Scientist: The binder covers a surface of the methyltransferase PrmB from Hyphomicrobiales, where nonpolar helix and strand residues lie among loops and acidic side chains.

The target is: MMTGALAQGGSGPIPDPFEISHVLDLCTGSGCLAILAAMAYPNAAVDAVDLSKEALEVAKLNVADYDMADRVRLLAGDLFSPVAGRRYDLIVTNPPYVAQAEVDAFPAEYRAEPVMAHLGGADGLDIVRRILAEAVDHLTPEGGLLCEIGTGRDILEEEYDLPFLWLDSEESEGEVFWLAAADLAEE

The starting design, a 66-residue minibinder, is: SEKEEVKEIIDKAIEFAKKVAEKAGLDYEELENGLVKPKKEVFHEALAVFRFTKIIVEQNEKWLAQ

Here is the predicted structure of the unmutated complex.
Amino acid sequence: MMTGALAQGGSGPIPDPFEISHVLDLCTGSGCLAILAAMAYPNAAVDAVDLSKEALEVAKLNVADYDMADRVRLLAGDLFSPVAGRRYDLIVTNPPYVAQAEVDAFPAEYRAEPVMAHLGGADGLDIVRRILAEAVDHLTPEGGLLCEIGTGRDILEEEYDLPFLWLDSEESEGEVFWLAAADLAEE
Amino acid sequence: SEKEEVKEIIDKAIEFAKKVAEKAGLDYEELENGLVKPKKEVFHEALAVFRFTKIIVEQNEKWLAQ
Repeated sequence: MMTGALAQGGSGPIPDPFEISHVLDLCTGSGCLAILAAMAYPNAAVDAVDLSKEALEVAKLNVADYDMADRVRLLAGDLFSPVAGRRYDLIVTNPPYVAQAEVDAFPAEYRAEPVMAHLGGADGLDIVRRILAEAVDHLTPEGGLLCEIGTGRDILEEEYDLPFLWLDSEESEGEVFWLAAADLAEE
Repeated sequence: SEKEEVKEIIDKAIEFAKKVAEKAGLDYEELENGLVKPKKEVFHEALAVFRFTKIIVEQNEKWLAQ
């Protein structure tokens, strides 16, 4: 009855921490969310992906510091590319997001544009859109996506006919949504 | 027991969030329920750890209450 945490507006996304066996952390950066997932889901193996090999070297040190090297696997690649054909009970992600208008406000003498600013696109949601397009192919039927964005909740709700469950919308910039695999499969 | 393991998950997640904040040099305040909240808005992965920790703690509190 409480298995299959496909709840919207009620019981939350993950009612039983022991039932999560495979987690994917996209855009892992220094590995913090992957380590947190390994702590929270004691039966889970965690794959953690980042495009930056330099970030993954930091993540490797952090994973070792928390004795998680047997639980967390670090993979270099662009989003889902290094995990093609794999499915997860949970995908967590904090993708880079900076709107183009914020980039355009940078001083004219700025020598290099931040890579993260280009990844977010005009409204800061391009990476989120890529994740939404492919997430269903990497989720188990009972799984779901837990995603933080900076801004653009209204844009996503207008653009997608999906039942976003918004879990954290404090005064700080950033909001977290949940989408169940079953709801993504219907799209 | 599973209940004791879940209580340990909550404690470890909160302690991890504090350590991440300390490494990042972020100021934070501790709430009544033991969760932490940054005192100012920042854009980096330490902030995501706070938000995801809150979600994990709340879900595990619900699990314990059933």

Colleague: Every structure and binding outcome here is computed, and none is measured. Each step alters the best design so far and is compared with it.

Scientist: After Glu2 to Ala and Asn60 to Thr, does the binder hold the target more or less avidly?

Colleague: Less avidly, the predictions suggest. Glu2, in the first helix, rests against target Phe18, which alanine hardly reaches. In the second helix, either residue at 60 only grazes target Pro17. The lost packing may matter, but the two effects cannot be separated.

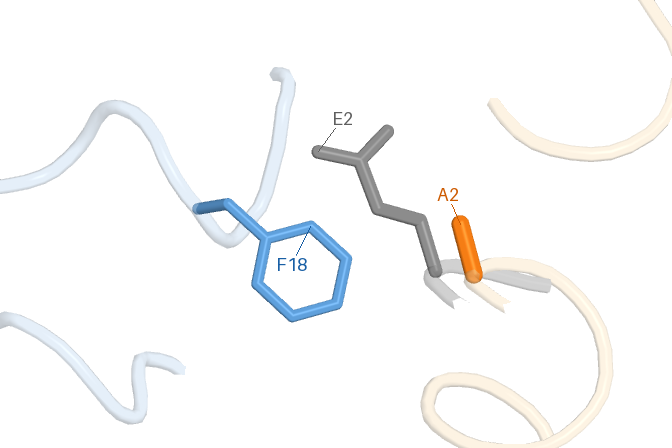
Glu2 to Ala beside target Phe18, with the old side chain gray, the new one orange and target residues blue. In every panel, a dashed line is a polar contact in that particular model; the text goes by what most predictions agree on, which may be fewer bonds.

Scientist: Does binding get worse or better with Trp63 to Arg?

Colleague: Worse, in the model. This second-helix tryptophan lies against target Asp16, Pro17 and Phe18. Arginine keeps Pro17, reaches Ser11 and hydrogen-bonds to the Pro15 backbone, but that apparently cannot replace a broad aromatic face.

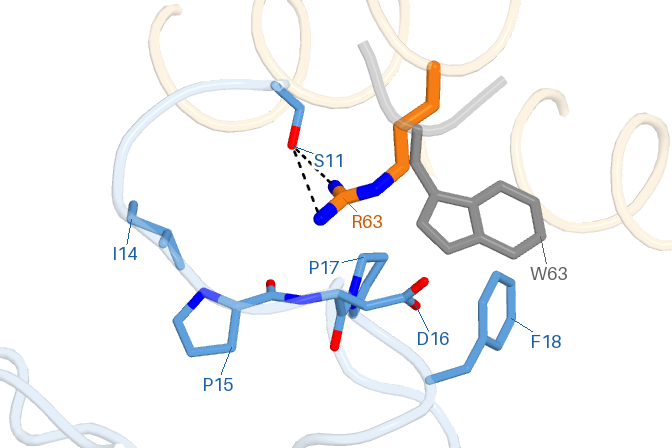
Trp63 to Arg, with target Ser11, Pro15, Asp16, Pro17 and Phe18.

Scientist: What consequence does Glu5 to Leu have?

Colleague: Essentially none for predicted binding. Both side chains lean from the first helix onto target Phe18, so extra hydrophobicity seems to add little here.

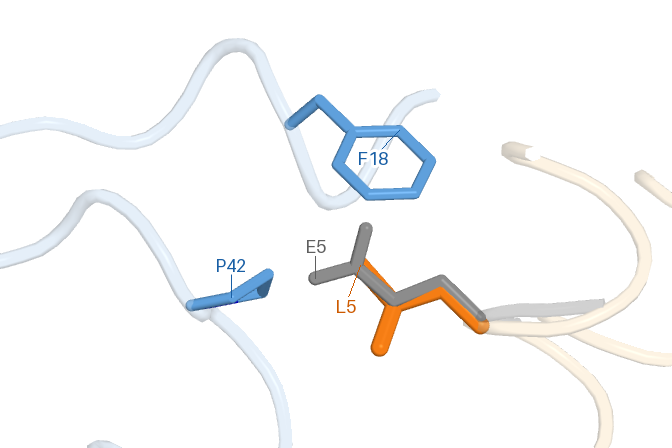
Glu5 to Leu, with target Phe18 and Pro42.

Scientist: Is it true that Val6 to Leu binds more poorly?

Colleague: Yes, much more poorly, by prediction. Valine touches target Phe18, and leucine adds Pro17, while binder Phe52 loses target Val176. The longer side chain may shift the binder's seating, though the contacts hardly explain so large a drop.

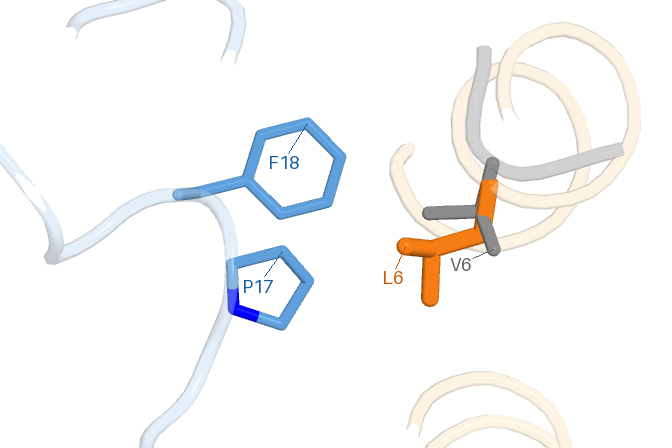
Val6 to Leu, with target Pro17 and Phe18.

Scientist: After Phe52 to Ala, is binding more or less avid?

Colleague: Less avid, as modelled. From the second helix, the ring nestles among target Leu33, Val92, Leu146, Glu148 and Val176. Alanine only brushes Leu33 and Leu36, probably leaving this largely nonpolar pocket unfilled.

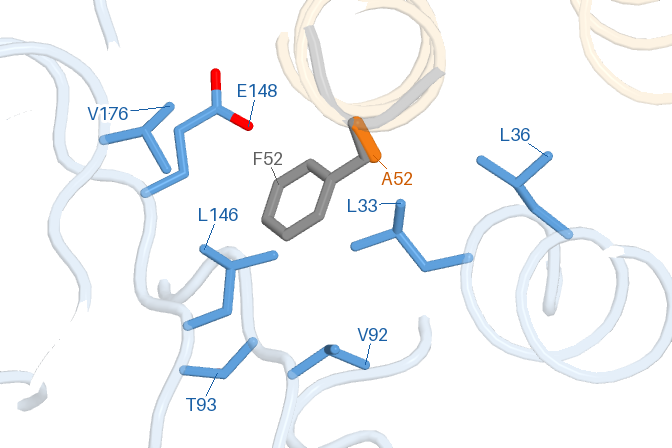
Phe52 to Ala, with target Leu33, Leu36, Val92, Leu146, Glu148 and Val176.

Scientist: Is Phe16 to Ser worse or better?

Colleague: Predicted binding is far worse. This first-helix ring spans target Cys32, Ile35, Leu36, Met39 and Tyr66. Small, polar serine keeps only Met39, presumably leaving that hydrophobic patch poorly covered.

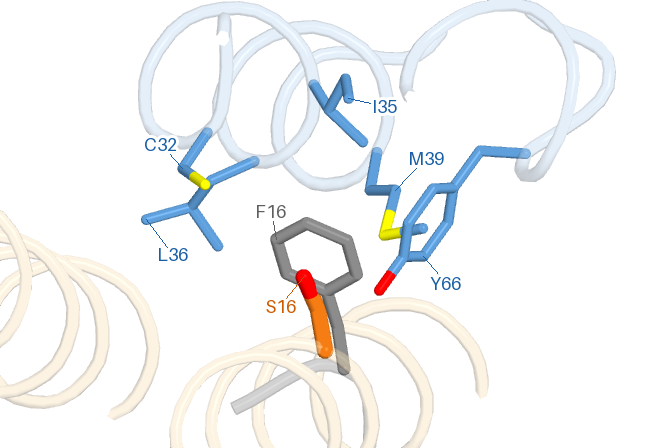
Phe16 to Ser, with target Cys32, Ile35, Leu36, Met39 and Tyr66.

Scientist: What follows from Phe16 to Lys together with Val49 to Ile?

Colleague: Computed binding becomes far weaker. Val49, in the second helix, originally meets target Cys32, but this variant cannot be placed reliably, so its contacts are unknown. A charge probably suits Phe16's hydrophobic patch badly, though isoleucine could also contribute.

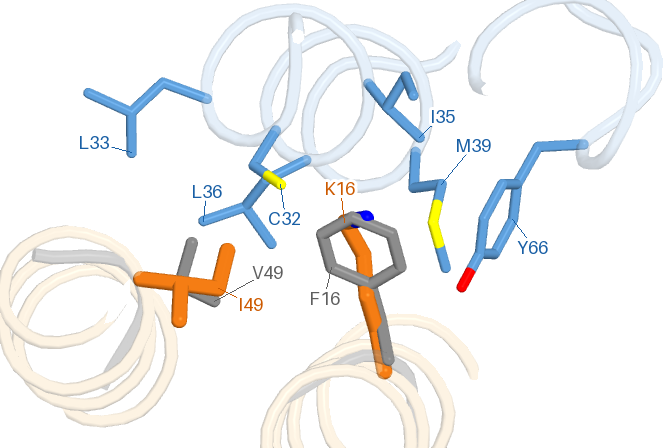
Phe16 to Lys and Val49 to Ile, with target Cys32, Leu33, Ile35, Leu36, Met39 and Tyr66.

Scientist: Would I be right that Phe16 to Val binds more poorly?

Colleague: Yes, the predicted loss is large. Valine retains target Leu36 and Met39 but misses Cys32, Ile35 and Tyr66, and binder Trp63 loses its packing too. Being nonpolar seems insufficient without the ring's reach.

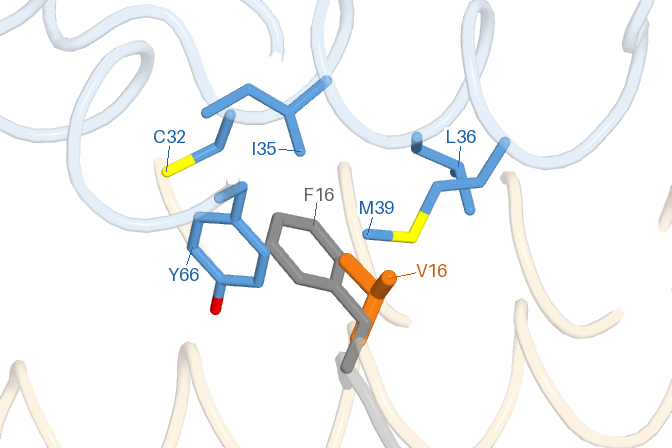
Phe16 to Val, with target Cys32, Ile35, Leu36, Met39 and Tyr66.

Scientist: After Lys23 to Thr, does the binder hold on more or less avidly?

Colleague: Apparently neither; modelled binding looks unchanged. This first-helix lysine only skims target Asn62 and Asp65, so there is probably little to lose when threonine makes no lasting contact. The starting design remains the best design so far.

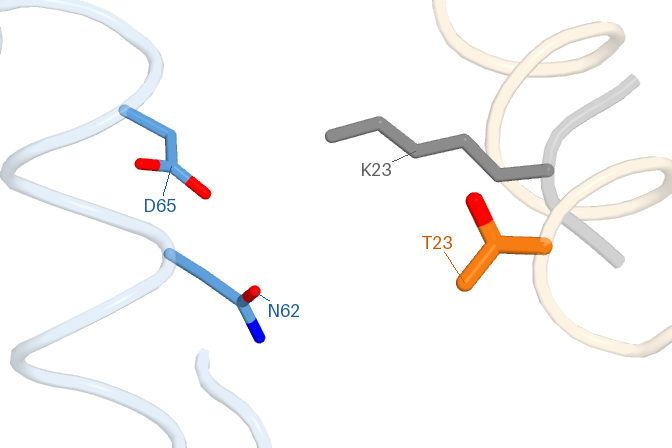
Lys23 to Thr, with target Asn62 and Asp65.

Scientist: Does binding get worse or better with Glu41 to Asp?

Colleague: Better, according to the prediction. Glu41, in a binder loop, presses against target Glu173, bringing two negative charges together. The shorter aspartate has no persistent target contact, which probably eases the repulsion. Asp41 is carried forward.

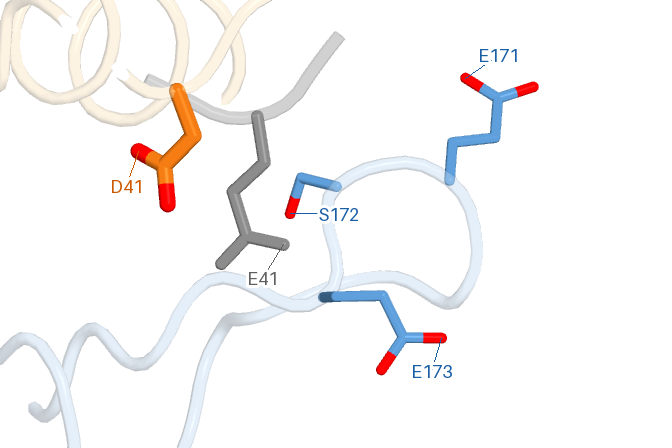
Glu41 to Asp, with target Glu171, Ser172 and Glu173.

Scientist: What does His44 to Ile do?

Colleague: It greatly weakens predicted binding. This loop histidine sits against target Tyr97. Isoleucine keeps that contact and adds Val98, while binder Val20 loses target Cys32. Histidine's flat, polar ring may suit the tyrosine better, but the contacts leave the size of the loss unexplained.

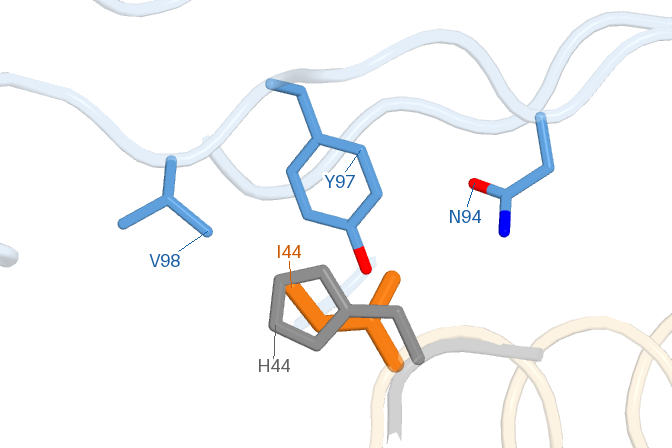
His44 to Ile, with target Tyr97 and Val98.

Scientist: Is Glu45 to Asn a poorer binder than the best design so far?

Colleague: Yes, it is expected to be. From the second helix, glutamate hydrogen-bonds to both the side chain and backbone of target Ser30. Shorter, neutral asparagine loses both bonds and only grazes target Asn94, which likely accounts for the decline.

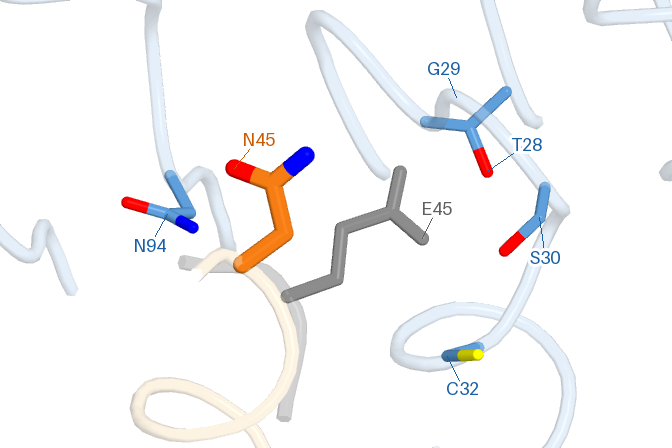
Glu45 to Asn, with target Ser30 and Asn94.

Scientist: After Lys54 to Arg, is binding more or less avid?

Colleague: Much less avid, the model suggests. In the best design so far, this second-helix lysine hydrogen-bonds to target Ser169. Arginine instead forms a salt bridge with Asp168. That sounds favorable, so the contacts do not explain the result.

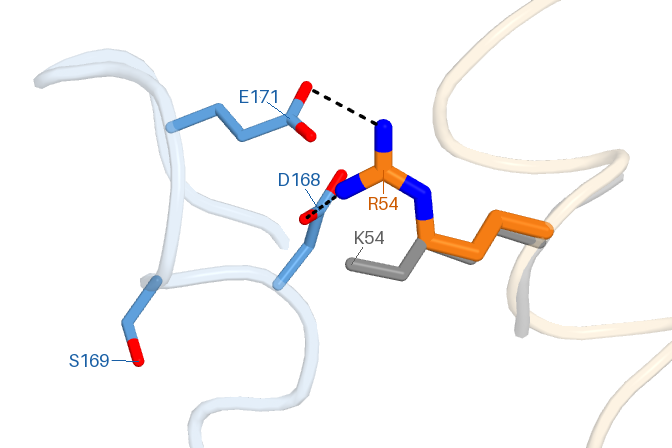
Lys54 to Arg, with target Asp168 and Ser169.

Scientist: Is Asn60 to His worse or better?

Colleague: Better, as computed. Asparagine scarcely meets target Pro17, whereas histidine settles against Pro17, Ala40 and Tyr41 and hydrogen-bonds to the Ala40 backbone. Binder Thr53, Ile56 and Lys62 also gain contacts. A ring with a hydrogen-bond donor seems to fill unused space, and His60 is kept alongside Asp41.

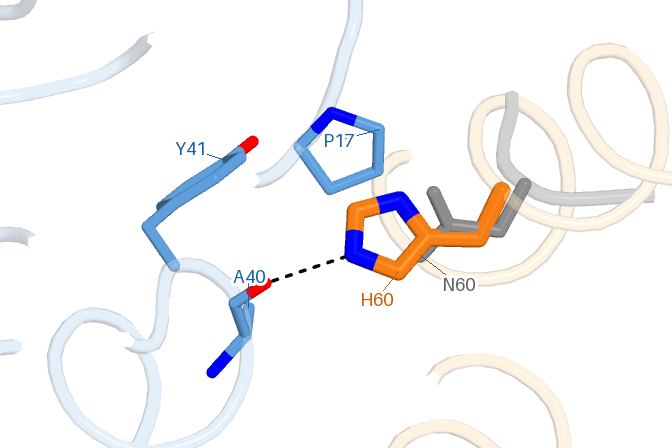
Asn60 to His, with target Pro17, Ala40 and Tyr41.

Scientist: What consequence do Lys19 to Arg and Lys23 to Arg have together?

Colleague: Predicted binding becomes stronger. These first-helix lysines only brush target Tyr66 and Asn62, respectively. Both arginines form salt bridges with target Asp65, and Arg19 also lies against Tyr66 and hydrogen-bonds to it. Their longer reach and broad charged ends probably help, though neither can be credited alone. Both are carried forward.

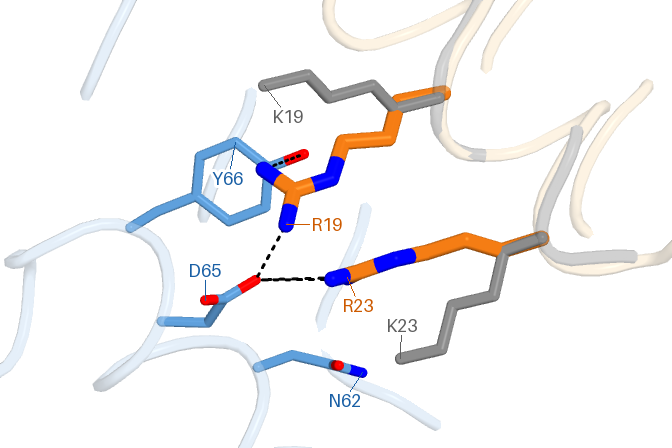
Lys19 to Arg and Lys23 to Arg, with target Asn62, Asp65 and Tyr66.

Scientist: Is it true that His60 to Trp binds more poorly?

Colleague: No, modelled binding is comparable. Tryptophan keeps target Pro17 and the hydrogen bond to the Ala40 backbone, trading packing against Ala40 and Tyr41 for Phe18. Either ring seems to serve, and histidine stays.

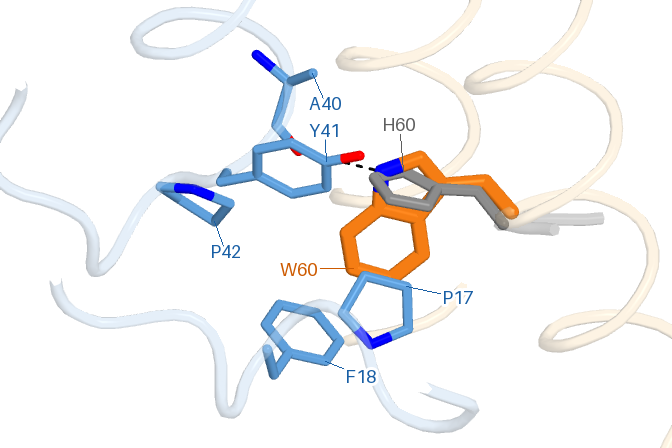
His60 to Trp, with target Pro17, Phe18, Ala40 and Tyr41.

Scientist: After Phe16 to Thr and Arg19 to Gln, is binding more or less avid?

Colleague: Far less avid, by prediction. Threonine retains only target Met39 and Tyr66 from the hydrophobic patch. Glutamine still hydrogen-bonds to Tyr66 but loses the packing there and the Asp65 salt bridge. Losing the ring fits the earlier Phe16 results, although both substitutions may contribute.

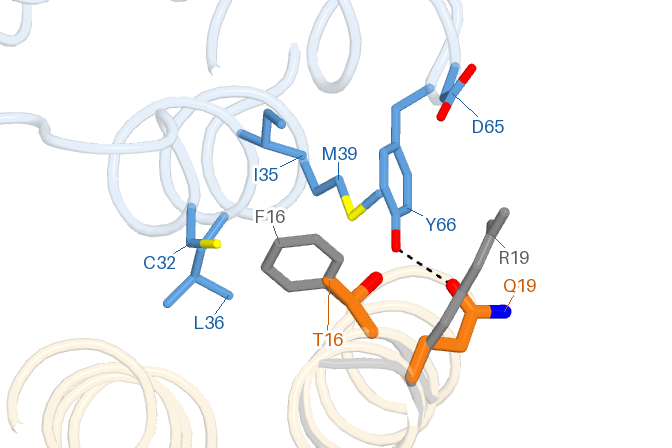
Phe16 to Thr and Arg19 to Gln, with target Cys32, Ile35, Leu36, Met39, Asp65 and Tyr66.

Scientist: Which design is best overall?

Colleague: The one combining Glu41 to Asp, Asn60 to His, Lys19 to Arg and Lys23 to Arg. It is predicted to bind far better than the start, with a confidently modelled interface.

Its sequence is: SEKEEVKEIIDKAIEFAKRVAERAGLDYEELENGLVKPKKDVFHEALAVFRFTKIIVEQHEKWLAQ

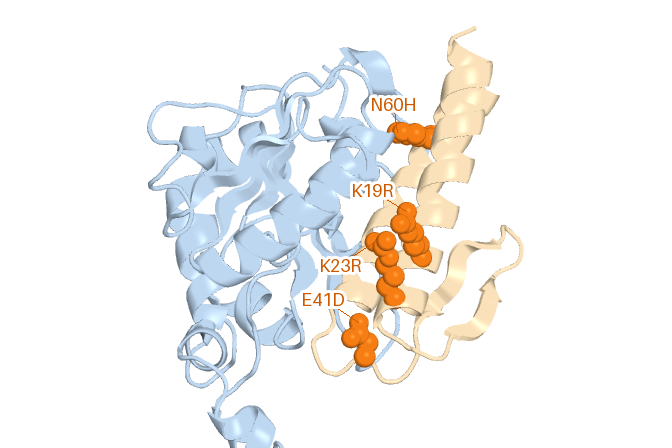
The final complex, with the target pale blue, the binder pale orange and side chains that differ from the start as orange spheres.

Scientist: What does this target want from a binder?

Colleague: The predictions favor large aromatic side chains on its nonpolar patches: binder Phe16 over target Leu36 and Met39, Phe52 among Leu33, Val92 and Leu146, and Trp63 against Pro17 and Phe18. At binder position 60, they favor histidine or tryptophan, either of which can hydrogen-bond to the target's Ala40 backbone.

Around those, they favor paired arginines at 19 and 23 facing target Asp65, glutamate at 45 for target Ser30, and the shorter aspartate at 41, clear of target Glu173.

They argue against shrinking Phe16 or Phe52, replacing Trp63 with arginine, and crowding like charges. They also favor leaving binder Val6, His44 and Lys54 in place, since the replacements tried there make new contacts yet sharply weaken predicted binding.